Target, thioredoxin: MKFEQPDDIQLDGLAERLDGLEETWGNALEKNLIEMNLDPNLKHSVIFIDNLETRVFCCEECDHWRRVEIRVYNEIADRKMCEDCDENY

Starting nanobody, numbered sequentially along its chain: QVQLVESGGGSVQPGGSLRLSCVVSGYTISGLGFGWFRQVPGKGLEWVSGINGGSGNTYYADSVKGRFTISQDNAKNTVYLQMNSLKPEDTAMYYCAAYGEYSTPFSEDAYWGKGTQVTVSS

The two are predicted to dock like this:
């Protein structure tokens, strides 16, 4: 069995690096994966993305990386966003 | 043995629509991650969209958001890519890739179809 997915410690560390950044999803992931000596092709694995997004997400309204605890559903936009962006609706 | 067969490609004018299918045999799609990739001859592969067969969560490249929709039909063991508002730059060979929970699309144990051609031109 090949283990090409990060473990929980690595995912937590990656989430700490991402939290608070103002960068697009692709740019932030590629840079930080490389800096952690992880495979940048992980950004194309939906399994990795699901695992990461239990911790942090990139808000599509503002390109800020935030902890998932402040992710909310906005009924006007019919999508999820961070609480700060949701307040602007 | 897991096998992926893409279909649904063809020629269409700009603004048109196509639906690609990726029929999976040898394993249930609920246990796999999936990606659609595309390639213009002489260029590298471009990731287009992905779906986690277990969670149902979907993801898109910025260049296709709002125009393409990935989905799954577990009863038919099939992943789809609905492509709307097609542009000439969407012209490419489209590939479906599948991989297990410990792998990525570029792992040696990932599965790839042979591709289906999409051509968008006036």
């Amino acid at each position: 069995m090949k283990f090409e997915q990060p473990d929980d410690i690595q995912l937590d560390g990656l989430a700490e690096r991402l939290d608070g950044l103002e960068e697009t999803w692709g740019n932030a992931l590629e840079k930080n994966l490389i800096e952690m000596n992880l495979d940048p092709n992980l950004k194309h694995s939906v399994i990795f993305i699901d695992n990461l997004e239990t911790r942090v997400f990139c808000c599509e309204e503002c390109d800020h990386w935030r902890r998932v605890e402040i992710r909310v559903y906005n009924e006007i936009a019919d999508r999820k966003m961070c609480e700060d962006c949701d307040e602007n609706y | 043995q897991v096998q992926l067969v893409e279909s649904g490609g063809g020629s269409v004018q700009p603004g048109g629509s196509l639906r690609l299918s990726c029929v999976v045999s040898g394993y249930t799609i609920s246990g796999l991650g999936f990606g659609w990739f595309r390639q213009v001859p002489g260029k590298g592969l471009e990731w287009v969209s992905g779906i986690n067969g277990g969670s149902g969560n979907t993801y898109y490249a910025d260049s296709v958001k709002g125009r393409f929709t990935i989905s799954q039909d577990n009863a038919k063991n099939t992943v789809y890519l609905q492509m709307n508002s097609l542009k000439p730059e969407d012209t490419a060979m489209y590939y479906c890739a599948a991989y297990g929970e410990y792998s990525t699309p570029f792992s040696e144990d990932a599965y790839w179809g042979k591709g289906t051609q999409v051509t968008v031109s006036s």

All structures and binding effects described here are computed, and none has been measured.

## Trial 1: binder G50 and F106

Is binding to the target enhanced by the G50->Y + F106->I variant? Prediction: no, greatly diminished.

In the starting design, our current lead, G50 in the binder's CDR2 loop grazes target V46, while F106 in CDR3 rests against target N41. The variant has no reliable pose. Tyrosine may crowd the interface, but either edit could be responsible.

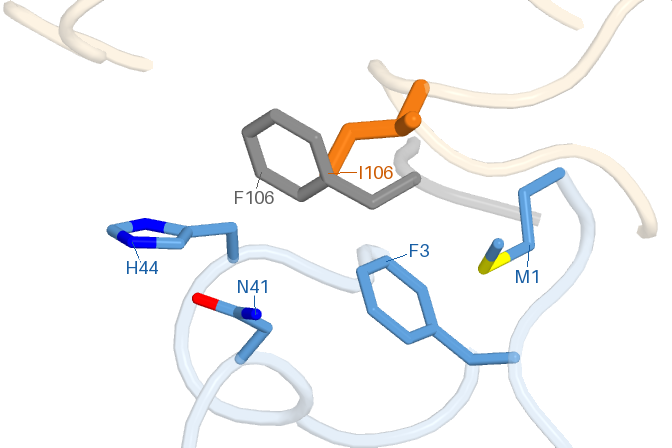
F106->I near target F3, N41 and H44, with the old side chain gray, the new one orange and the target's residues blue. Only one of the repeated predictions is pictured each time, with dashes for its possible hydrogen bonds; the description keeps to bonds found in a majority of the models.

## Trial 2: binder E101 and T104

Weaker or stronger: the binder with E101->L + T104->S? Prediction: weaker.

In CDR3, E101 only brushes target Q5 and I47, whereas leucine packs against I47 and hydrogen-bonds with it, backbone to backbone. Serine at 104 trades target L42 and S45 for F3. The binder shifts, reaching target W25 and T24 but losing its K65 salt bridge to target E60. The gains apparently do not cover the losses.

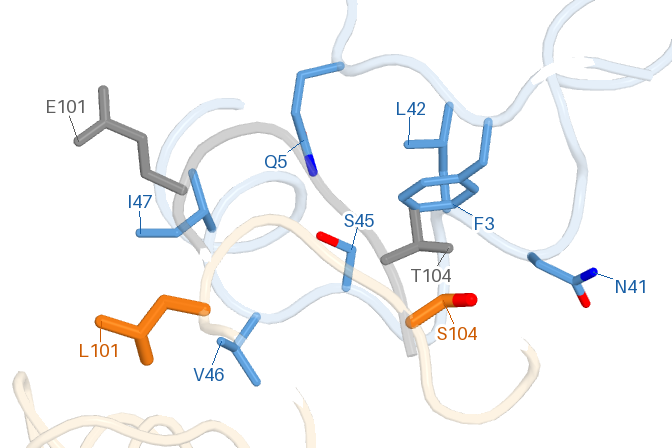
E101->L + T104->S with target F3, L42, S45 and I47.

## Trial 3: binder G50 and S103

Does G50->A + S103->G render the binder less effective at binding the target? Prediction: yes, far less effective.

Alanine finds no lasting contact, and CDR3 loses the backbone hydrogen bond from S103 to target Q5. The pose moves toward target W25, breaking the hydrogen bonds from binder S55 and N57 to target D50. Glycine may make CDR3 too flexible, though its effect is not isolated.

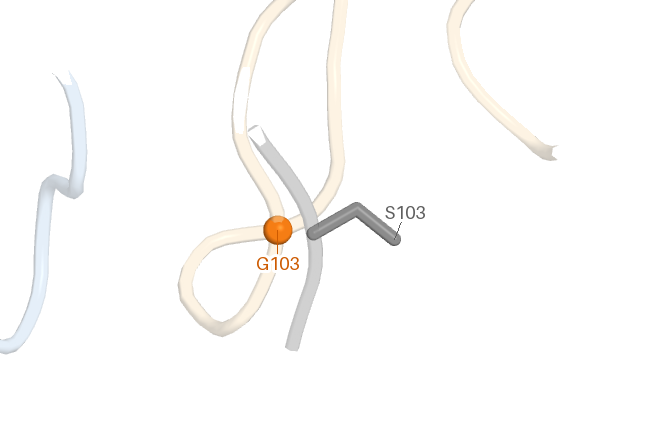
S103->G, with the old binder laid onto the new pose and no target residue near enough to draw.

## Trial 4: binder N57 and G100

Is binding enhanced by the N57->Y + G100->S variant? Prediction: no, diminished.

N57 in CDR2 hydrogen-bonds to target D50; tyrosine instead leans on target K80. Serine in CDR3 loses glycine's faint touch on target I47. As the binder shifts, its S55 and Y59 also lose their hydrogen bonds to D50, which plausibly adds to the cost.

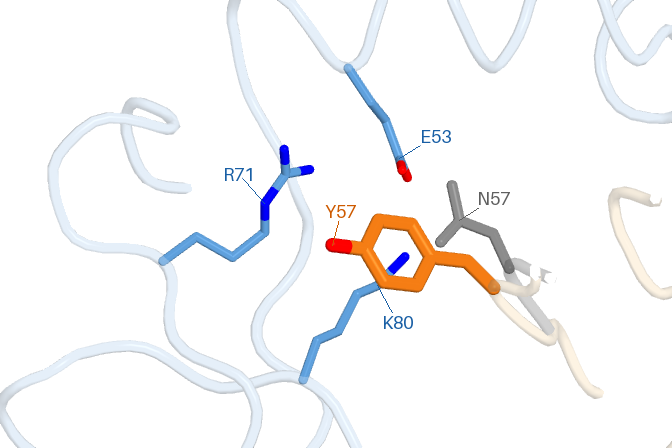
N57->Y with target E53, R71 and K80, the old binder laid onto the new pose.

## Trial 5: binder N52 and S107

Weaker or stronger: the binder with N52->R + S107->I? Prediction: much weaker.

N52 in CDR2 packs against target V46 and hydrogen-bonds to D50, and S107 in CDR3 hydrogen-bonds to target E4. No dependable pose emerges for the variant. Arginine may be too long for asparagine's place, and isoleucine has no hydroxyl to offer.

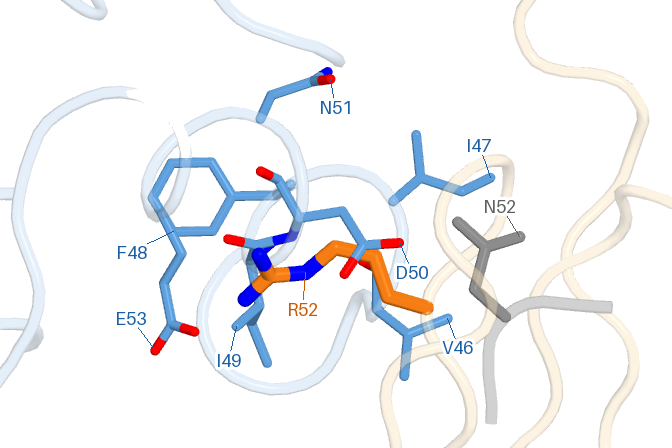
N52->R on the earlier design's pose, near target V46 and D50.

## Trial 6: binder Y59

Does Y59->R make the binder less effective? Prediction: yes, less effective.

This CDR2 tyrosine packs against target V46 and I49 and hydrogen-bonds to D50. Arginine keeps I49 and forms a salt bridge with target E53, but gives up the rest; binder Y99 also loses its packing on V46. An aromatic ring seems to suit this greasy patch better than a flexible, charged chain.

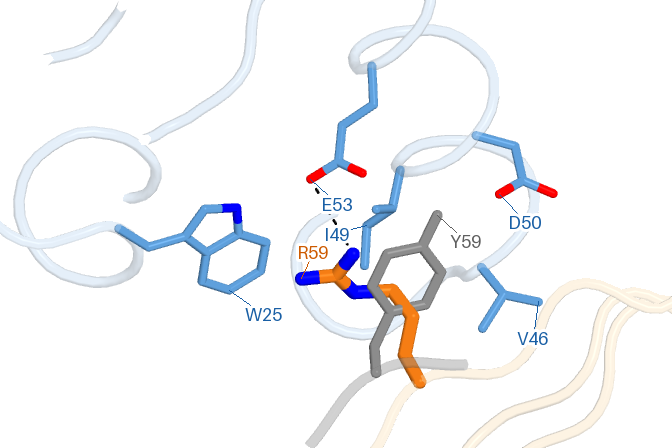
Y59->R with target V46, I49, D50 and E53.

## Trial 7: binder Y99 and P105

Is binding enhanced by the Y99->Q + P105->E variant? Prediction: no, sharply diminished.

Y99 hydrogen-bonds to the backbone of target H44 and V46 and packs along S45 to I47, while P105 sits against H44 and S45. The variant cannot be placed with confidence. Replacing both CDR3 rings with flexible polar chains probably removes a well-fitted surface.

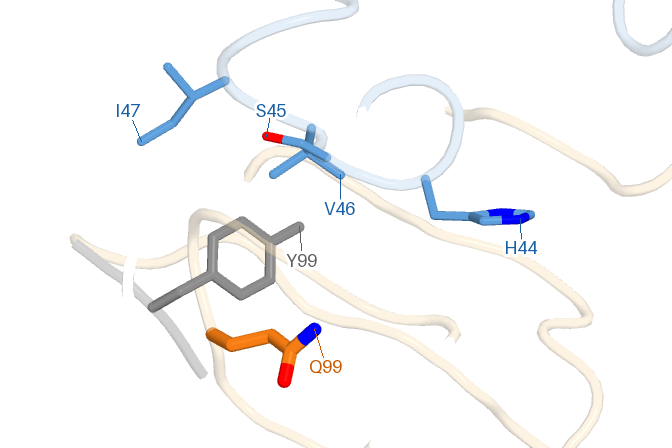
Y99->Q with target H44, S45, V46 and I47.

## Trial 8: binder G33

Weaker or stronger: the binder with G33->W? Prediction: much weaker.

G33 in CDR1 lies lightly against target V46 and I47. Tryptophan packs on V46 and I49, but the pose changes: binder N52 loses V46, and binder S55 and N57 lose their hydrogen bonds to target D50. There seems to be too little room for such bulk.

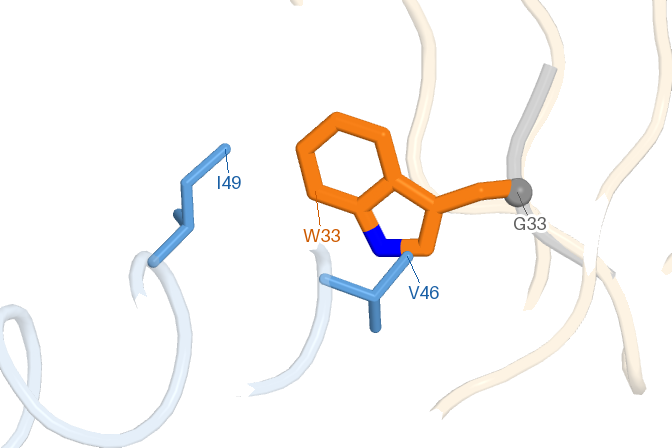
G33->W with target V46 and I49, the old binder laid onto the new pose.

## Trial 9: binder G33 and E101

Does G33->N + E101->W leave the binder less effective? Prediction: yes, far less effective.

Both original residues skim target I47, and the enlarged variant has no credible pose. This fits a shortage of space at binder position 33, although the tryptophan could also be the cause.

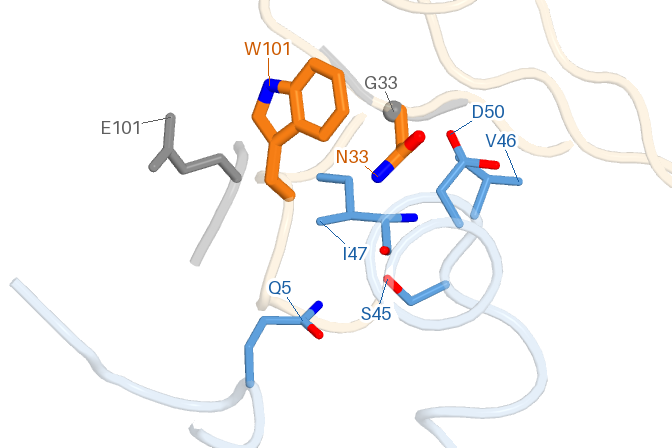
G33->N + E101->W on the earlier design's pose, near target Q5, V46 and I47.

## Trial 10: binder S103

Is binding enhanced by the S103->P variant? Prediction: no, greatly diminished.

The backbone of S103 hydrogen-bonds to target Q5, and with proline no convincing pose remains. Proline lacks a backbone NH and restricts the chain's angles, so it may distort this turn of CDR3.

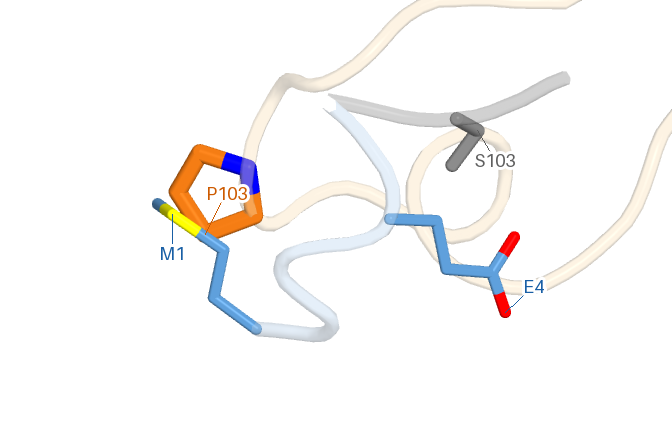
S103->P on the earlier design's pose, near target M1 and E4.

## Trial 11: binder N52 and F106

Weaker or stronger: the binder with N52->K + F106->D? Prediction: much weaker.

The edits replace binder N52's short link to target D50 and the ring lying on target N41, and the pose becomes uncertain. As with arginine, a positive charge near D50 looks insufficient, though both trials include a second edit.

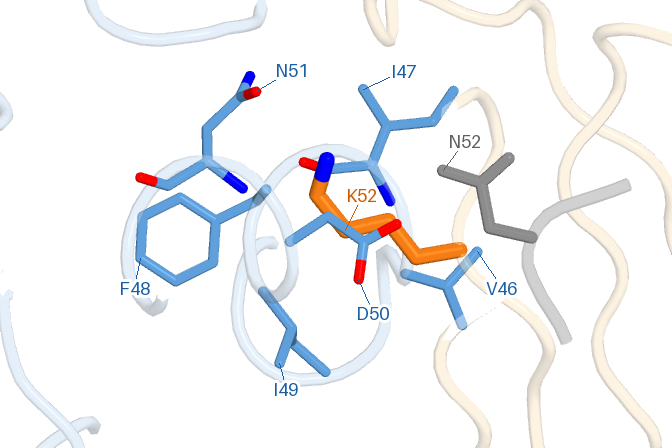
N52->K on the earlier design's pose, near target V46 and D50.

## Trial 12: binder P105

Does P105->S render the binder less effective? Prediction: yes, far less effective.

This edit alone leaves no reliable pose. Proline packs against target H44 and S45 and probably also stiffens CDR3, a role that neither serine nor the earlier glutamate is likely to fill.

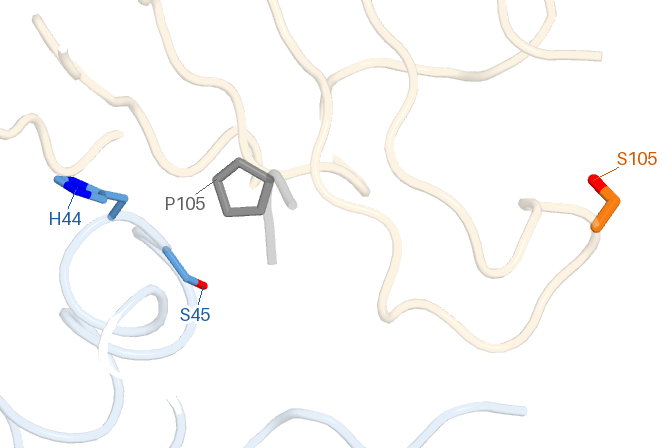
P105->S on the earlier design's pose, near target H44 and S45.

## Trial 13: binder T104 and E108

Is binding enhanced by the T104->P + E108->D variant? Prediction: no, sharply diminished.

In CDR3, T104 packs against target L42 and S45, and E108 forms a salt bridge with target K2. The variant finds no trustworthy pose. Proline may bend the loop, or the shorter aspartate may fall short of K2.

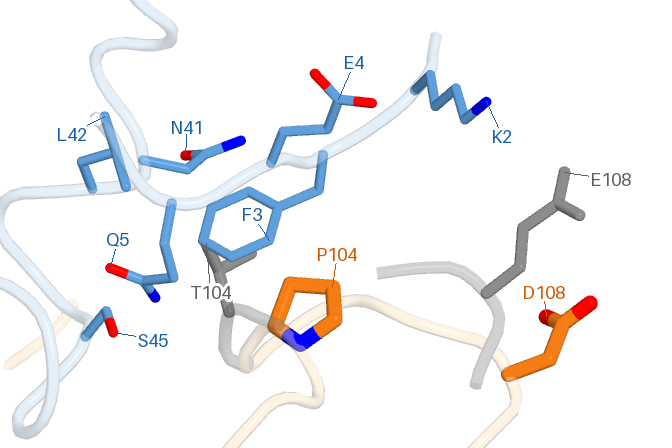
T104->P + E108->D with target K2, L42 and S45.

## Trial 14: binder G50 and Y102

Weaker or stronger: the binder with G50->L + Y102->D? Prediction: stronger.

Where glycine hardly met the target, leucine packs against target W25 and I49. In CDR3, Y102 lay on target M1 and F3 and shared a backbone hydrogen bond with E4; aspartate touches I47 instead. The pose shifts: binder W47 and Y59 settle on target W25, and Y59 hydrogen-bonds to target E53, while binder S55 and N57 release D50.

Similar shifts accompanied weaker predictions earlier, so reaching W25 is not enough. Leucine may fill a hydrophobic gap that alanine cannot, but the two edits share the credit. This variant becomes the current lead.

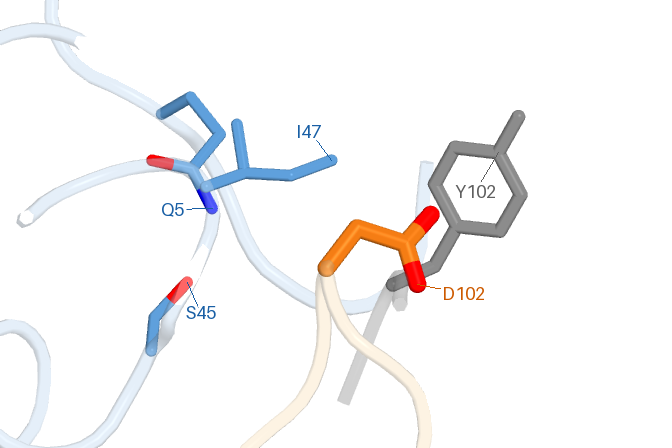
Y102->D with target Q5, S45 and I47, the old binder laid onto the new pose.

## Trial 15: binder T104

Does T104->H make the binder less effective than the current lead? Prediction: no, more effective.

In the new pose, threonine packs against target F3 and N41, and so does histidine. Binder D102 exchanges target I47 for a backbone hydrogen bond to Q5, while binder L50 and F106 lose their packing on target W25 and N41, respectively. A flat, polar ring may fit better between an aromatic and an amide. H104 joins the current lead.

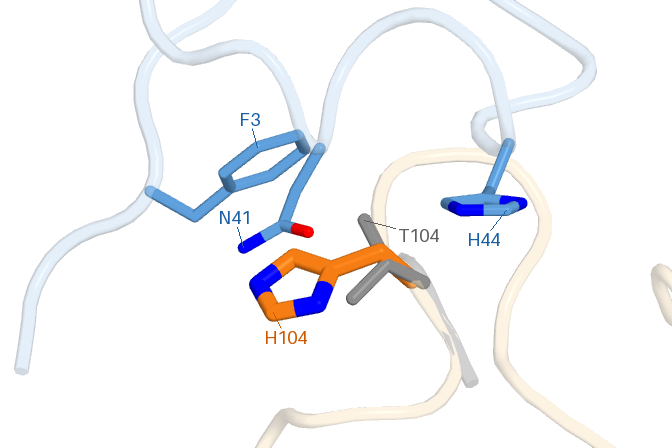
T104->H with target F3, N41 and H44.

## Trial 16: binder D102 and F106

Is binding enhanced by the D102->M + F106->K variant? Prediction: no, greatly diminished.

D102 holds target Q5 through a backbone hydrogen bond, and F106 now only grazes target N41 and H44. No confident placement survives the edits. These contacts explain little, so the side chains may matter for the shape of CDR3.

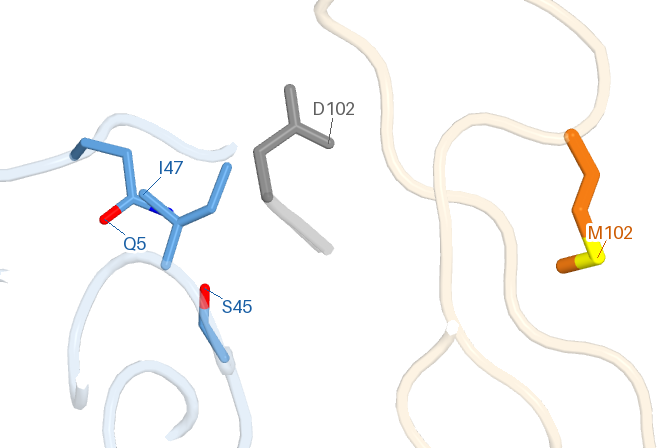
D102->M on the earlier design's pose, near target Q5, S45 and I47.

## Trial 17: binder L50 and S103

Weaker or stronger: the binder with L50->Y + S103->I? Prediction: much weaker.

In the current lead, L50 packs against target H44 and I49, while S103 brushes target F3, H44 and S45. The variant has no dependable pose. Tyrosine at 50 may be too large, echoing trial 1, or branched isoleucine may crowd the CDR3 turn.

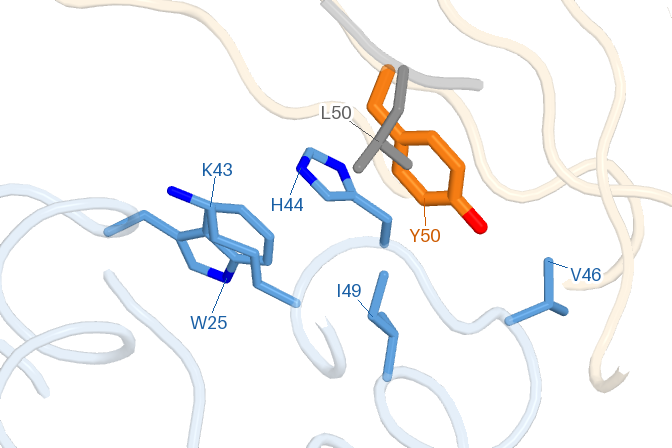
L50->Y with target W25, H44, V46 and I49.

## Trial 18: binder G100 and E101

Does G100->W + E101->R render the binder less effective? Prediction: no, more effective.

Neither glycine nor tryptophan at 100 makes lasting contact with the target. Arginine does what glutamate does in the current lead, making backbone hydrogen bonds with target S45, V46 and I47 and packing on the latter two. The contacts do not explain the gain, though a positive charge might suit this acidic target. Both edits are kept.

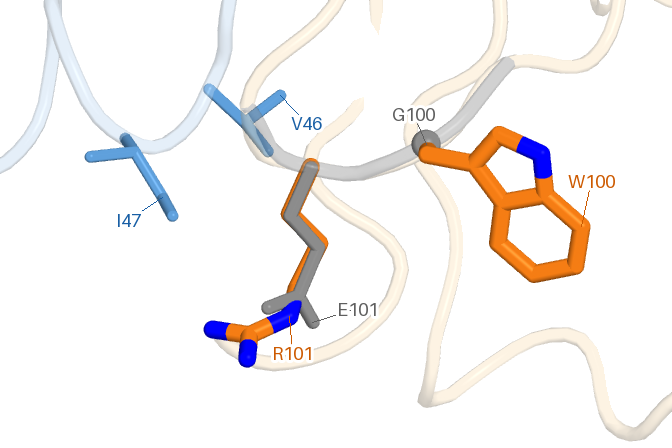
G100->W + E101->R with target V46 and I47.

## What the target wants

The best design carries G50->L + G100->W + E101->R + Y102->D + T104->H. It has a confidently modelled interface and is predicted to bind far better than the start.

Final sequence: QVQLVESGGGSVQPGGSLRLSCVVSGYTISGLGFGWFRQVPGKGLEWVSLINGGSGNTYYADSVKGRFTISQDNAKNTVYLQMNSLKPEDTAMYYCAAYWRDSHPFSEDAYWGKGTQVTVSS

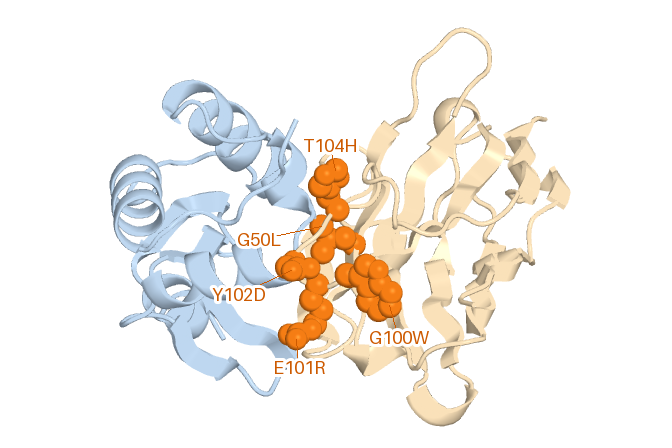
The final complex, with the target pale blue, the binder pale orange and the side chains that differ from the start as orange spheres.

The predictions favor hydrophobic cover for target W25, H44 and I49, supplied by binder F37, W47, a medium-sized L50 and an aromatic Y59. Beside this patch, they favor short, polar N52 against target D50, and Y59's hydroxyl against target E53. In the binder's framework, D62 hydrogen-bonds to target T24 and N27, and K65 pairs with target D63.

In CDR3, the favored arrangement has Y99 and a rigid P105 against target H44, the backbone of R101 along target S45 to I47, the backbone of D102 bonded to target Q5, and a histidine at 104 on target F3 and N41. W100 accompanies a predicted gain without a clear interface role.

The predictions argue against bulk at binder position 33, arginine at 59, proline at 103 and serine at 105. Less firmly, because those edits came in pairs, they disfavor tyrosine at 50, long positive side chains at 52 and replacing F106.